The target is the ribosome maturation factor RimM from Gammaproteobacteria.

Target sequence: MSMKGKETMSNEKIVVGKFGATYGIRGWLKVFSYTDNAESIFDYSPWYINQKGKWVEYKVESWKRHNKGMVAKLEDMDVREDAHLMTNFEIAIDPAVLPELSED

Starting nanobody, numbered sequentially along the chain: EVQLVESGGGLVQAGGSLRLSCVASGITDSLNIMAWYRQPPGNERDWVATIVYPLKIYADSVKGRFTVSRDNAKNTLYLQMNSLEPEDTATYYCWDYDRKIWGQGTLVTVSS

Predicted starting complex, target first:
């Protein structure tokens, strides 16, 4: 899905990716990263997921590479039916978790 | 009163490359969250890329072809555009998120 016409900042959050389809039946979801190093999306916690205009805080329990992409499991997201509700939702982080700019 | 000035636009053949610059003047401290947007003729302004140390974030349509970077000593933001397509034709703007200011834009035309 294209980011055309969409701001990368929403409600003081930085959008860094989005969920794709569910993976398996135990709550895993495909993750599409907008970062140049795709795995960098996992270096920051917590995640905020845009659920119909509201940012809801989640923590990543685990992630792994799968084929040419990545899959992640959120804490307490244990079944496909609940994970499916997250499909196509944006993933953001709070700018406050980023390191100081002194390391150019 | 910070001002942003884009440059580097021009006419380029499809498949070519251009490097855009955005120079910030009047800075009393550092740049932080900066972005490139573009406005195709007759269309709305679309997000292209954001740089916020240590992250570089790209729209799907440009990822792998465009690279955003900055030189903090010169208060300058760059956009390296490779493998240009006619659909990349637009006026390109830089944006300072914290200060809420736009540059004046630089026109990029990609011909087939």
């Amino acid at each position: 899905m294209s980011m055309k016409g969409k701001e990368t900042m929403s409600n003081e959050k930085i959008v860094v990716g989005k969920f794709g389809a569910t993976y398996g039946i135990r709550g895993w979801l495909k993750v599409f990263s907008y970062t140049d190093n795709a795995e960098s999306i996992f270096d920051y916690s917590p995640w905020y997921i845009n659920q119909k205009g509201k940012w809801v805080e989640y923590k990543v329990e685990s992630w792994k590479r799968h084929n040419k992409g990545m899959v992640a499991k959120l804490e307490d997201m244990d079944v496909r039916e609940d994970a499916h509700l997250m499909t196509n939702f944006e993933i953001a982080i709070d700018p406050a978790v980023l390191p100081e700019l002194s390391e150019d | 009163e910070v001002q942003l000035v884009e440059s580097g636009g021009g006419l380029v053949q499809a498949g070519g490359s251009l490097r855009l610059s955005c120079v910030a003047s009047g800075i009393t401290d550092s740049l932080n969250i900066m972005a490139w947007y573009r406005q195709p003729p007759g269309n709305e302004r679309d997000w292209v890329a954001t740089i916020v140390y240590p992250l570089k974030i790209y729209a799907d349509s440009v990822k792998g072809r465009f690279t955003v970077s900055r030189d903090n000593a010169k208060n300058t933001l760059y956009l390296q555009m490779n493998s240009l397509e006619p659909e990349d034709t637009a006026t390109y703007y830089c944006w300072d998120y914290d200060r809420k200011i736009w540059g004046q834009g630089t026109l990029v035309t990609v011909s087939s």

All structures and binding effects here come from computation, and none has been measured.

The first step makes the binder mutations S30T+Y53F+L55I. S30 in CDR1 has no steady contact, while in CDR2, Y53 lies against target P99, E100 and L101, and L55 against target Y44 and L98. The combination is predicted to be harmful, and the starting design stays. The variant cannot be placed reliably on the target, and no single mutation can be blamed.

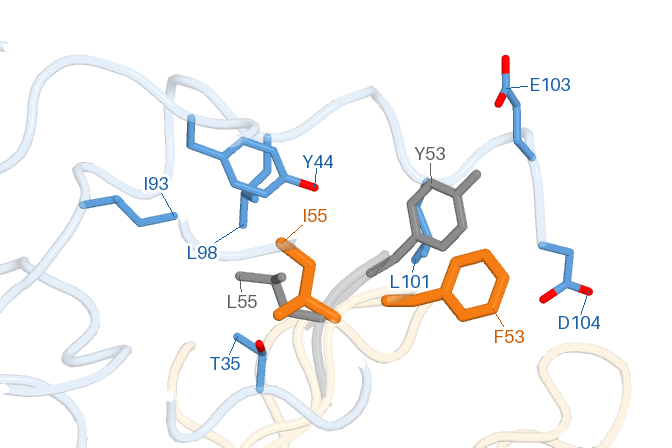
Y53F+L55I laid onto the earlier pose near target Y44, L98 and L101, with old side chains gray, new ones orange and target residues blue. The close-ups each come from a single predicted structure, whose polar contacts are dashed; some don't hold up in repeat predictions, and the text doesn't count them.

K56T alters a CDR2 residue whose backbone hydrogen-bonds to the backbone of target D36. The result is a predicted loss, with no dependable pose. Threonine can make the same backbone bond, so that contact does not explain the outcome.

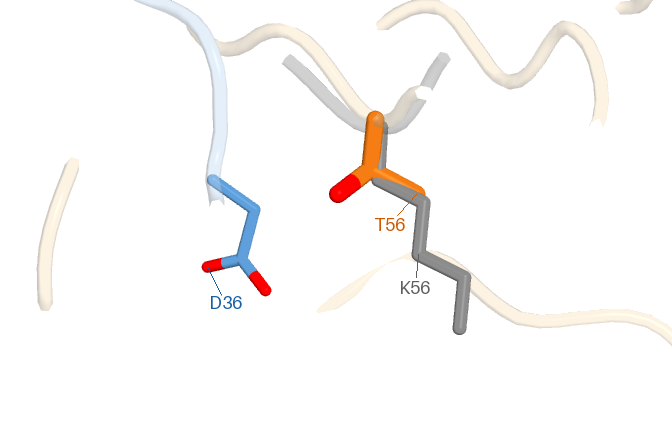
K56T beside target D36.

L31M+Y53W+L55I changes L31, a CDR1 residue without a steady partner, along with Y53 on target P99 to L101 and L55 on target Y44 and L98. This set is predicted to be harmful and leaves the binding mode uncertain. It shares L55I with the first step, which casts suspicion on that mutation without isolating it.

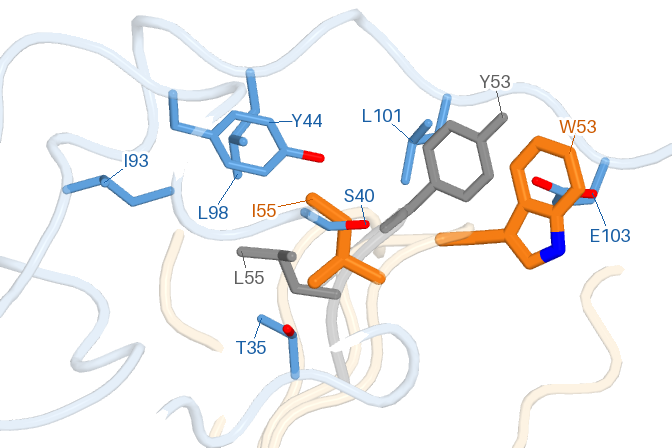
Y53W+L55I near target Y44, L98 and L101.

L55V changes only the leucine that rests on target Y44 and L98. A loss is predicted, and the variant finds no convincing pose. Valine is shorter and branches next to the backbone, so it may fail to reach this hydrophobic pair.

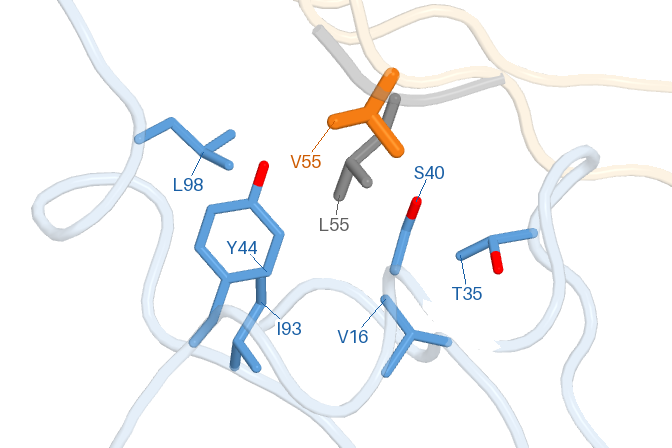
L55V laid onto the earlier pose, near target V16, Y44 and L98.

Y58G removes a CDR2 side chain that leans on target D36, at a position whose backbone hydrogen-bonds to that of target Y34. The mutation is predicted to be harmful. The pose becomes unreliable, plausibly because glycine gives up the ring's packing and loosens the backbone that must pair with the target.

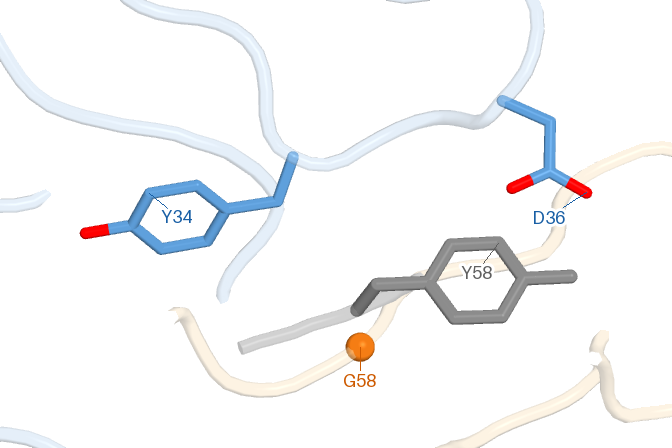
Y58G beside target Y34 and D36.

K56I puts a hydrophobic side chain at the position that pairs with the backbone of target D36. It brings a predicted loss and no trustworthy placement. Like threonine, isoleucine removes a positive charge near an aspartate, but the contacts show no salt bridge there, so the cause remains open.

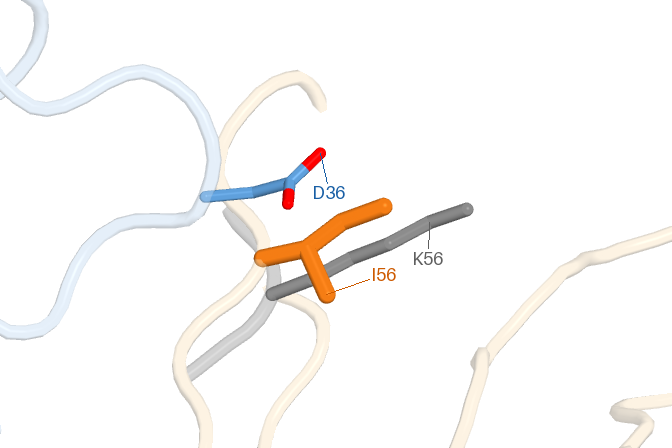
K56I beside target D36.

L55Y sets an aromatic ring in place of the leucine touching target Y44 and L98. The prediction is that this is harmful, with no well-defined complex. Since both a smaller and a larger residue do worse, the site probably suits leucine's particular shape.

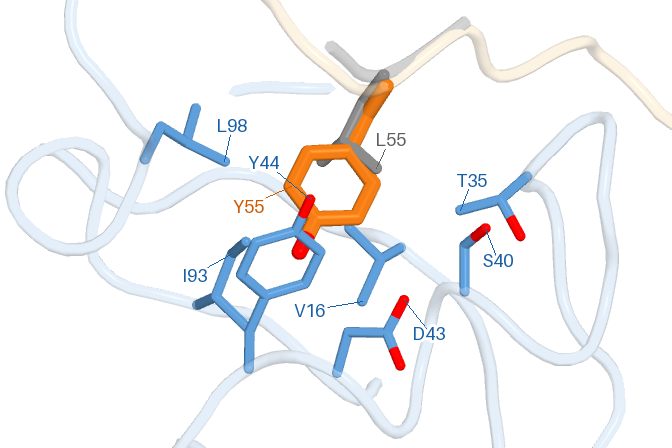
L55Y laid onto the earlier pose, near target T35, Y44 and L98.

L31Y+Y53I+L55D replaces the unengaged L31 and the two residues covering target P99 to L101, Y44 and L98. Together they give a predicted loss, again without a reliable pose. Aspartate would be costly to bury on a hydrophobic patch, though its effect cannot be separated from the other two.

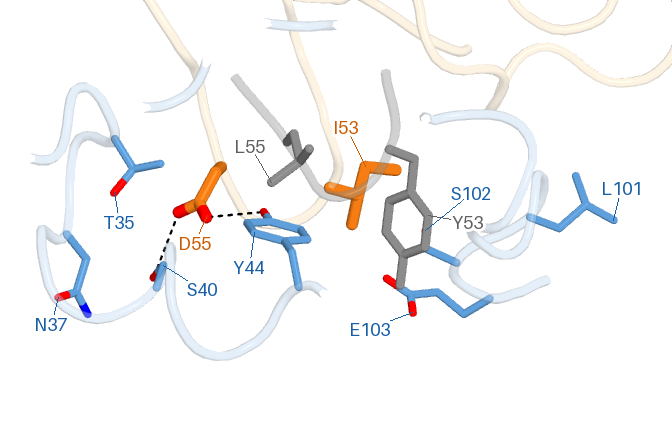
Y53I+L55D near target T35, Y44 and L101.

Y58F takes the hydroxyl off the residue that pairs with target Y34 and leans on target D36. It is predicted to be harmless but no improvement, so the starting design remains the best design so far. F58 keeps both contacts, and binder I33 picks up target P95. Set against the glycine result, this suggests that the ring matters and the hydroxyl is dispensable.

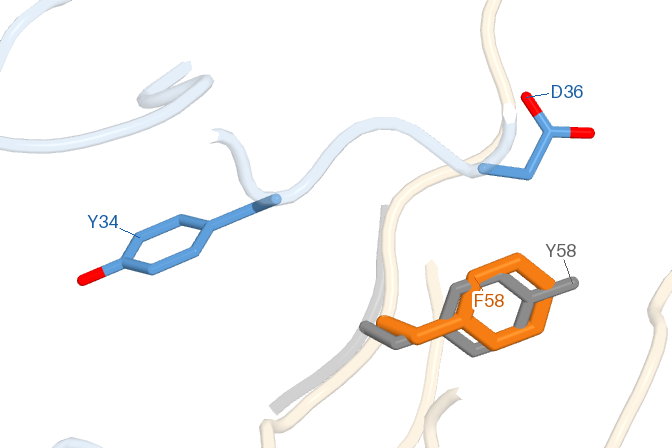
Y58F beside target Y34 and D36.

Y97Q changes a CDR3 residue that sits against target M9. The predicted gain is large, and this becomes the best design so far. The pose shifts: Q97 hydrogen-bonds to target E12, binder K100 forms a salt bridge with the same glutamate, and binder I33 leaves M9. A slimmer, polar side chain seems to let CDR3 trade packing near the target's N-terminus for polar contacts with E12.

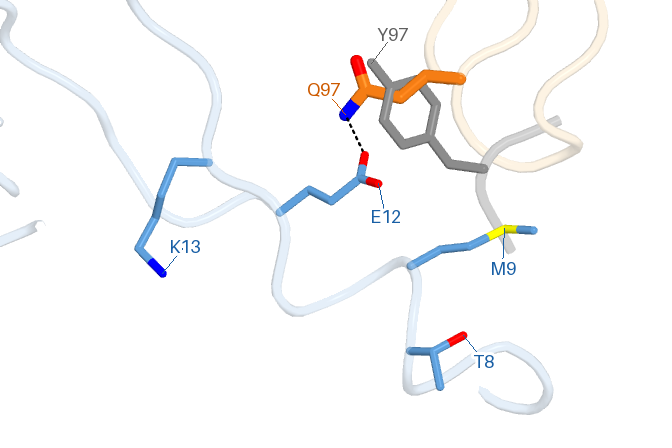
Y97Q near target T8, M9, E12 and K13.

Y53D, made with Q97 in place, replaces the ring that now covers target P99 and L101. It is predicted to be very harmful and is dropped. D53 only grazes target L98, and in the shifted pose binder L55 gains target T35 while Q97 bonds to the backbone of target K13. Aspartate probably cannot cover the nonpolar residues, and may be repelled by this acidic stretch of the target.

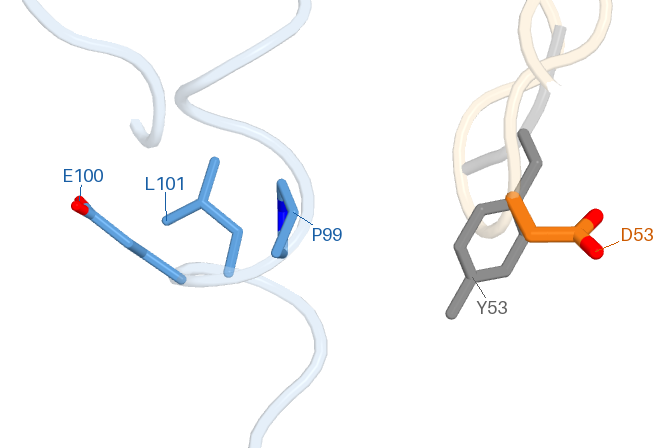
Y53D near target P99, E100 and L101.

I33W enlarges a CDR1 residue that touches target P95 in the best design so far. The mutation is predicted to be helpful and is carried forward with Q97. As the pose adjusts, W33 spans target K13, I14 and P95, and binder N32 reaches target L101. The broad indole likely covers nonpolar surface that isoleucine leaves exposed.

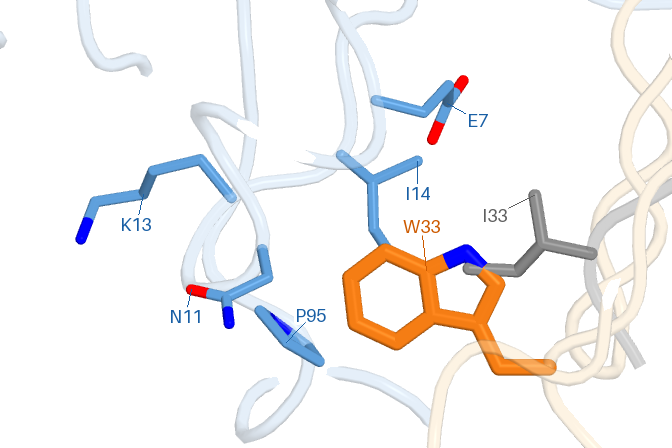
I33W near target K13, I14 and P95.

K56T is now tried on the design carrying W33 and Q97, where K56 both pairs with the backbone of target D36 and rests against that residue. The predicted effect is neutral, and K56 is kept. The pose moves, and T56 loses the packing but holds the backbone bond. The same mutation is a predicted loss in the starting design, so better anchoring elsewhere may make this side chain less important.

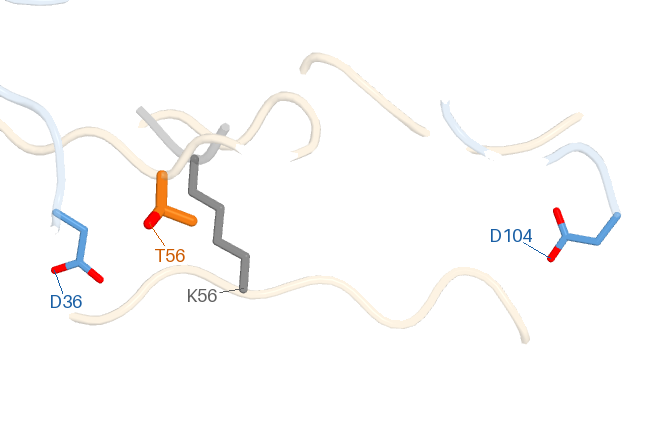
K56T with target D36 and D104.

W33L+I57V+Q97Y alters W33 on target K13, I14 and P95, the CDR2 residue I57 on target Y34 and T35, and Q97, which in this pose only brushes target E7 and T8. A large loss is predicted, and the set is discarded. V57 adds target V16, but L33 keeps only I14 and Y97 has no steady partner. With the pose shifted, binder V52 also loses target I14 and binder Y53 loses target P99. Undoing the two earlier gains is the likely cause, although the three mutations are not separated.

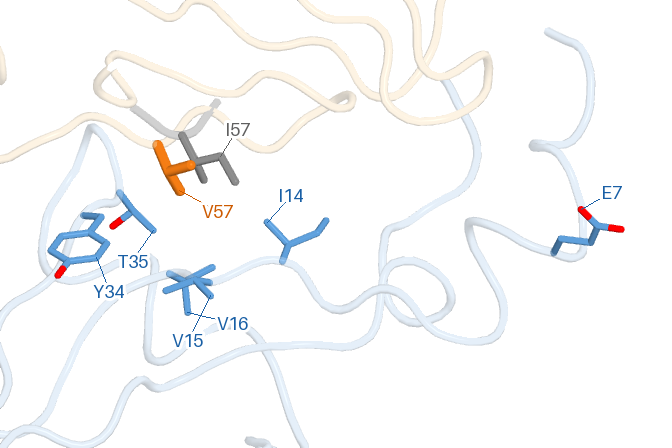
I57V near target V16, Y34 and T35.

P54L replaces the CDR2 proline nestled against target L98 and P99. It is predicted to be harmful and is not kept. L54 touches target L101 instead. Binder Y53 gains target L98 and binder L55 gains target I14, while N32 and K56 lose their packing on target L101 and D36. Proline's compact, rigid ring probably holds the turn in a shape that fits the target's loop.

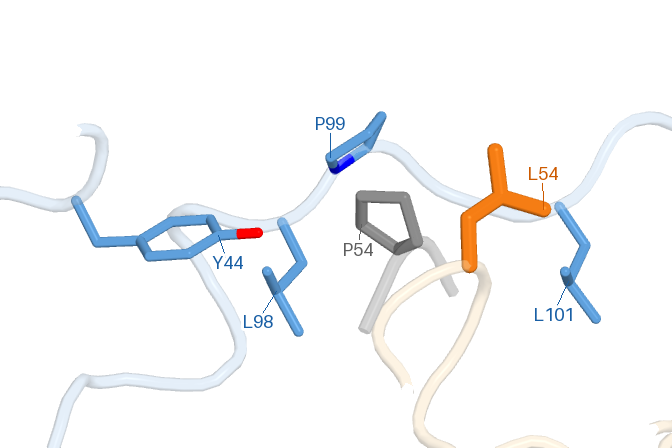
P54L near target L98, P99 and L101.

Y53F+I57L+Y58F changes three CDR2 residues: Y53 on target P99, E100 and L101, I57 on target Y34 and T35, and Y58 on target Y34 and D36. The outcome is a predicted gain, making this the best design so far. F53 keeps P99 and L101, L57 adds target V16, and F58 retains its contacts, while binder N32 and K56 lose their packing on L101 and D36. Better hydrophobic coverage may be responsible, but no one mutation can take the credit.

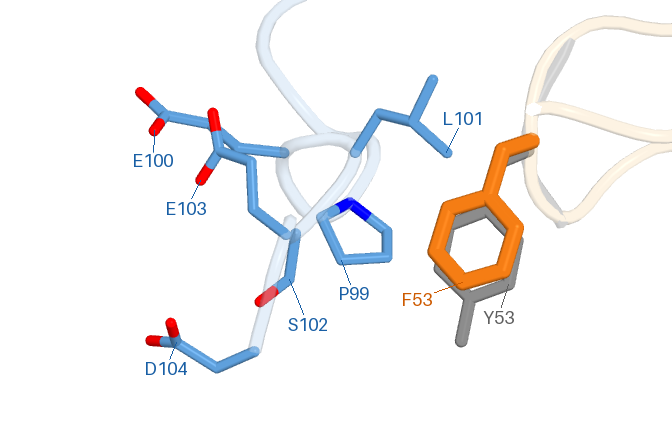
Y53F near target P99, E100 and L101.

L31I+P54D+L57I changes L31, in faint contact with target L101, P54 on target L98 and P99, and L57 on target V16, Y34 and T35. The combination is predicted to be very harmful and is rejected. I31 has no steady contact, I57 keeps the same partners, and D54 moves to target L101. Binder F53 gains target L98, but W33 loses target K13. P54D is the likeliest cause, since it gives up the same contacts as P54L and adds a charge, though it is not tested alone.

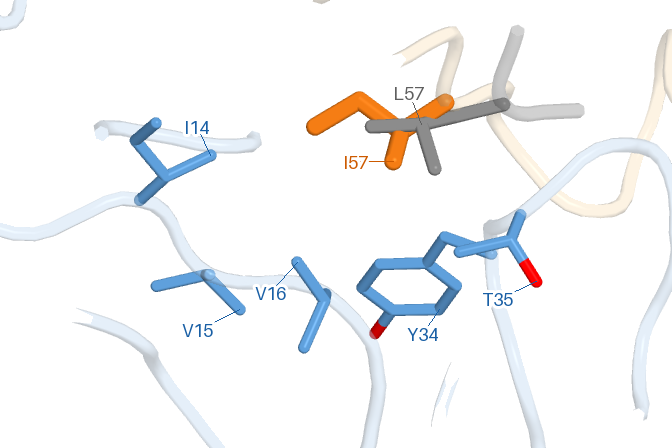
L57I near target V16, Y34 and T35.

The best design overall carries I33W+Y53F+I57L+Y58F+Y97Q. It is a large predicted gain over the start, and its interface is modelled with confidence.

Final sequence: EVQLVESGGGLVQAGGSLRLSCVASGITDSLNWMAWYRQPPGNERDWVATIVFPLKLFADSVKGRFTVSRDNAKNTLYLQMNSLEPEDTATYYCWDQDRKIWGQGTLVTVSS

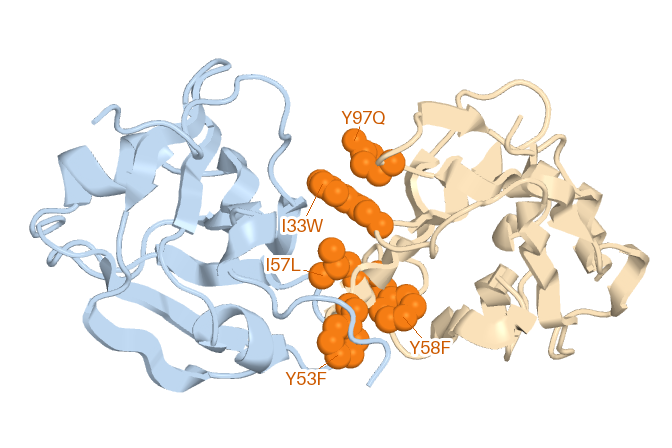
The whole final complex, with the target pale blue, the binder pale orange and the side chains that differ from the start as orange spheres.

The predictions favor a binder whose CDR2 presents a fitted hydrophobic surface. That means V52 on target I14 and L98, a tyrosine or phenylalanine at 53 over target P99 and L101, proline at 54 on target L98 and P99, and leucine at 55 on target Y44 and L98. An aliphatic residue at 57 covers target V16, Y34 and T35, with leucine in the best design.

Alongside this patch, the backbones of binder 56 and 58 pair with target D36 and Y34. Position 58 favors an aromatic ring, with or without a hydroxyl, and lysine is the safer choice at 56. From the binder's framework, W47 rests on target Y34 and K63 hydrogen-bonds to the backbone of target S33 and T35. The two gains traced to single mutations lie outside CDR2: tryptophan at 33 over target E12 to I14 and P95, and glutamine at 97, which hydrogen-bonds to target E12 in the final model.

The predictions disfavor resizing L55, replacing P54, glycine at 58 and a return to tyrosine at 97. They also argue against aspartate at 53 and, less directly, at 54 and 55, where the binder faces nonpolar side chains bordered by acidic ones.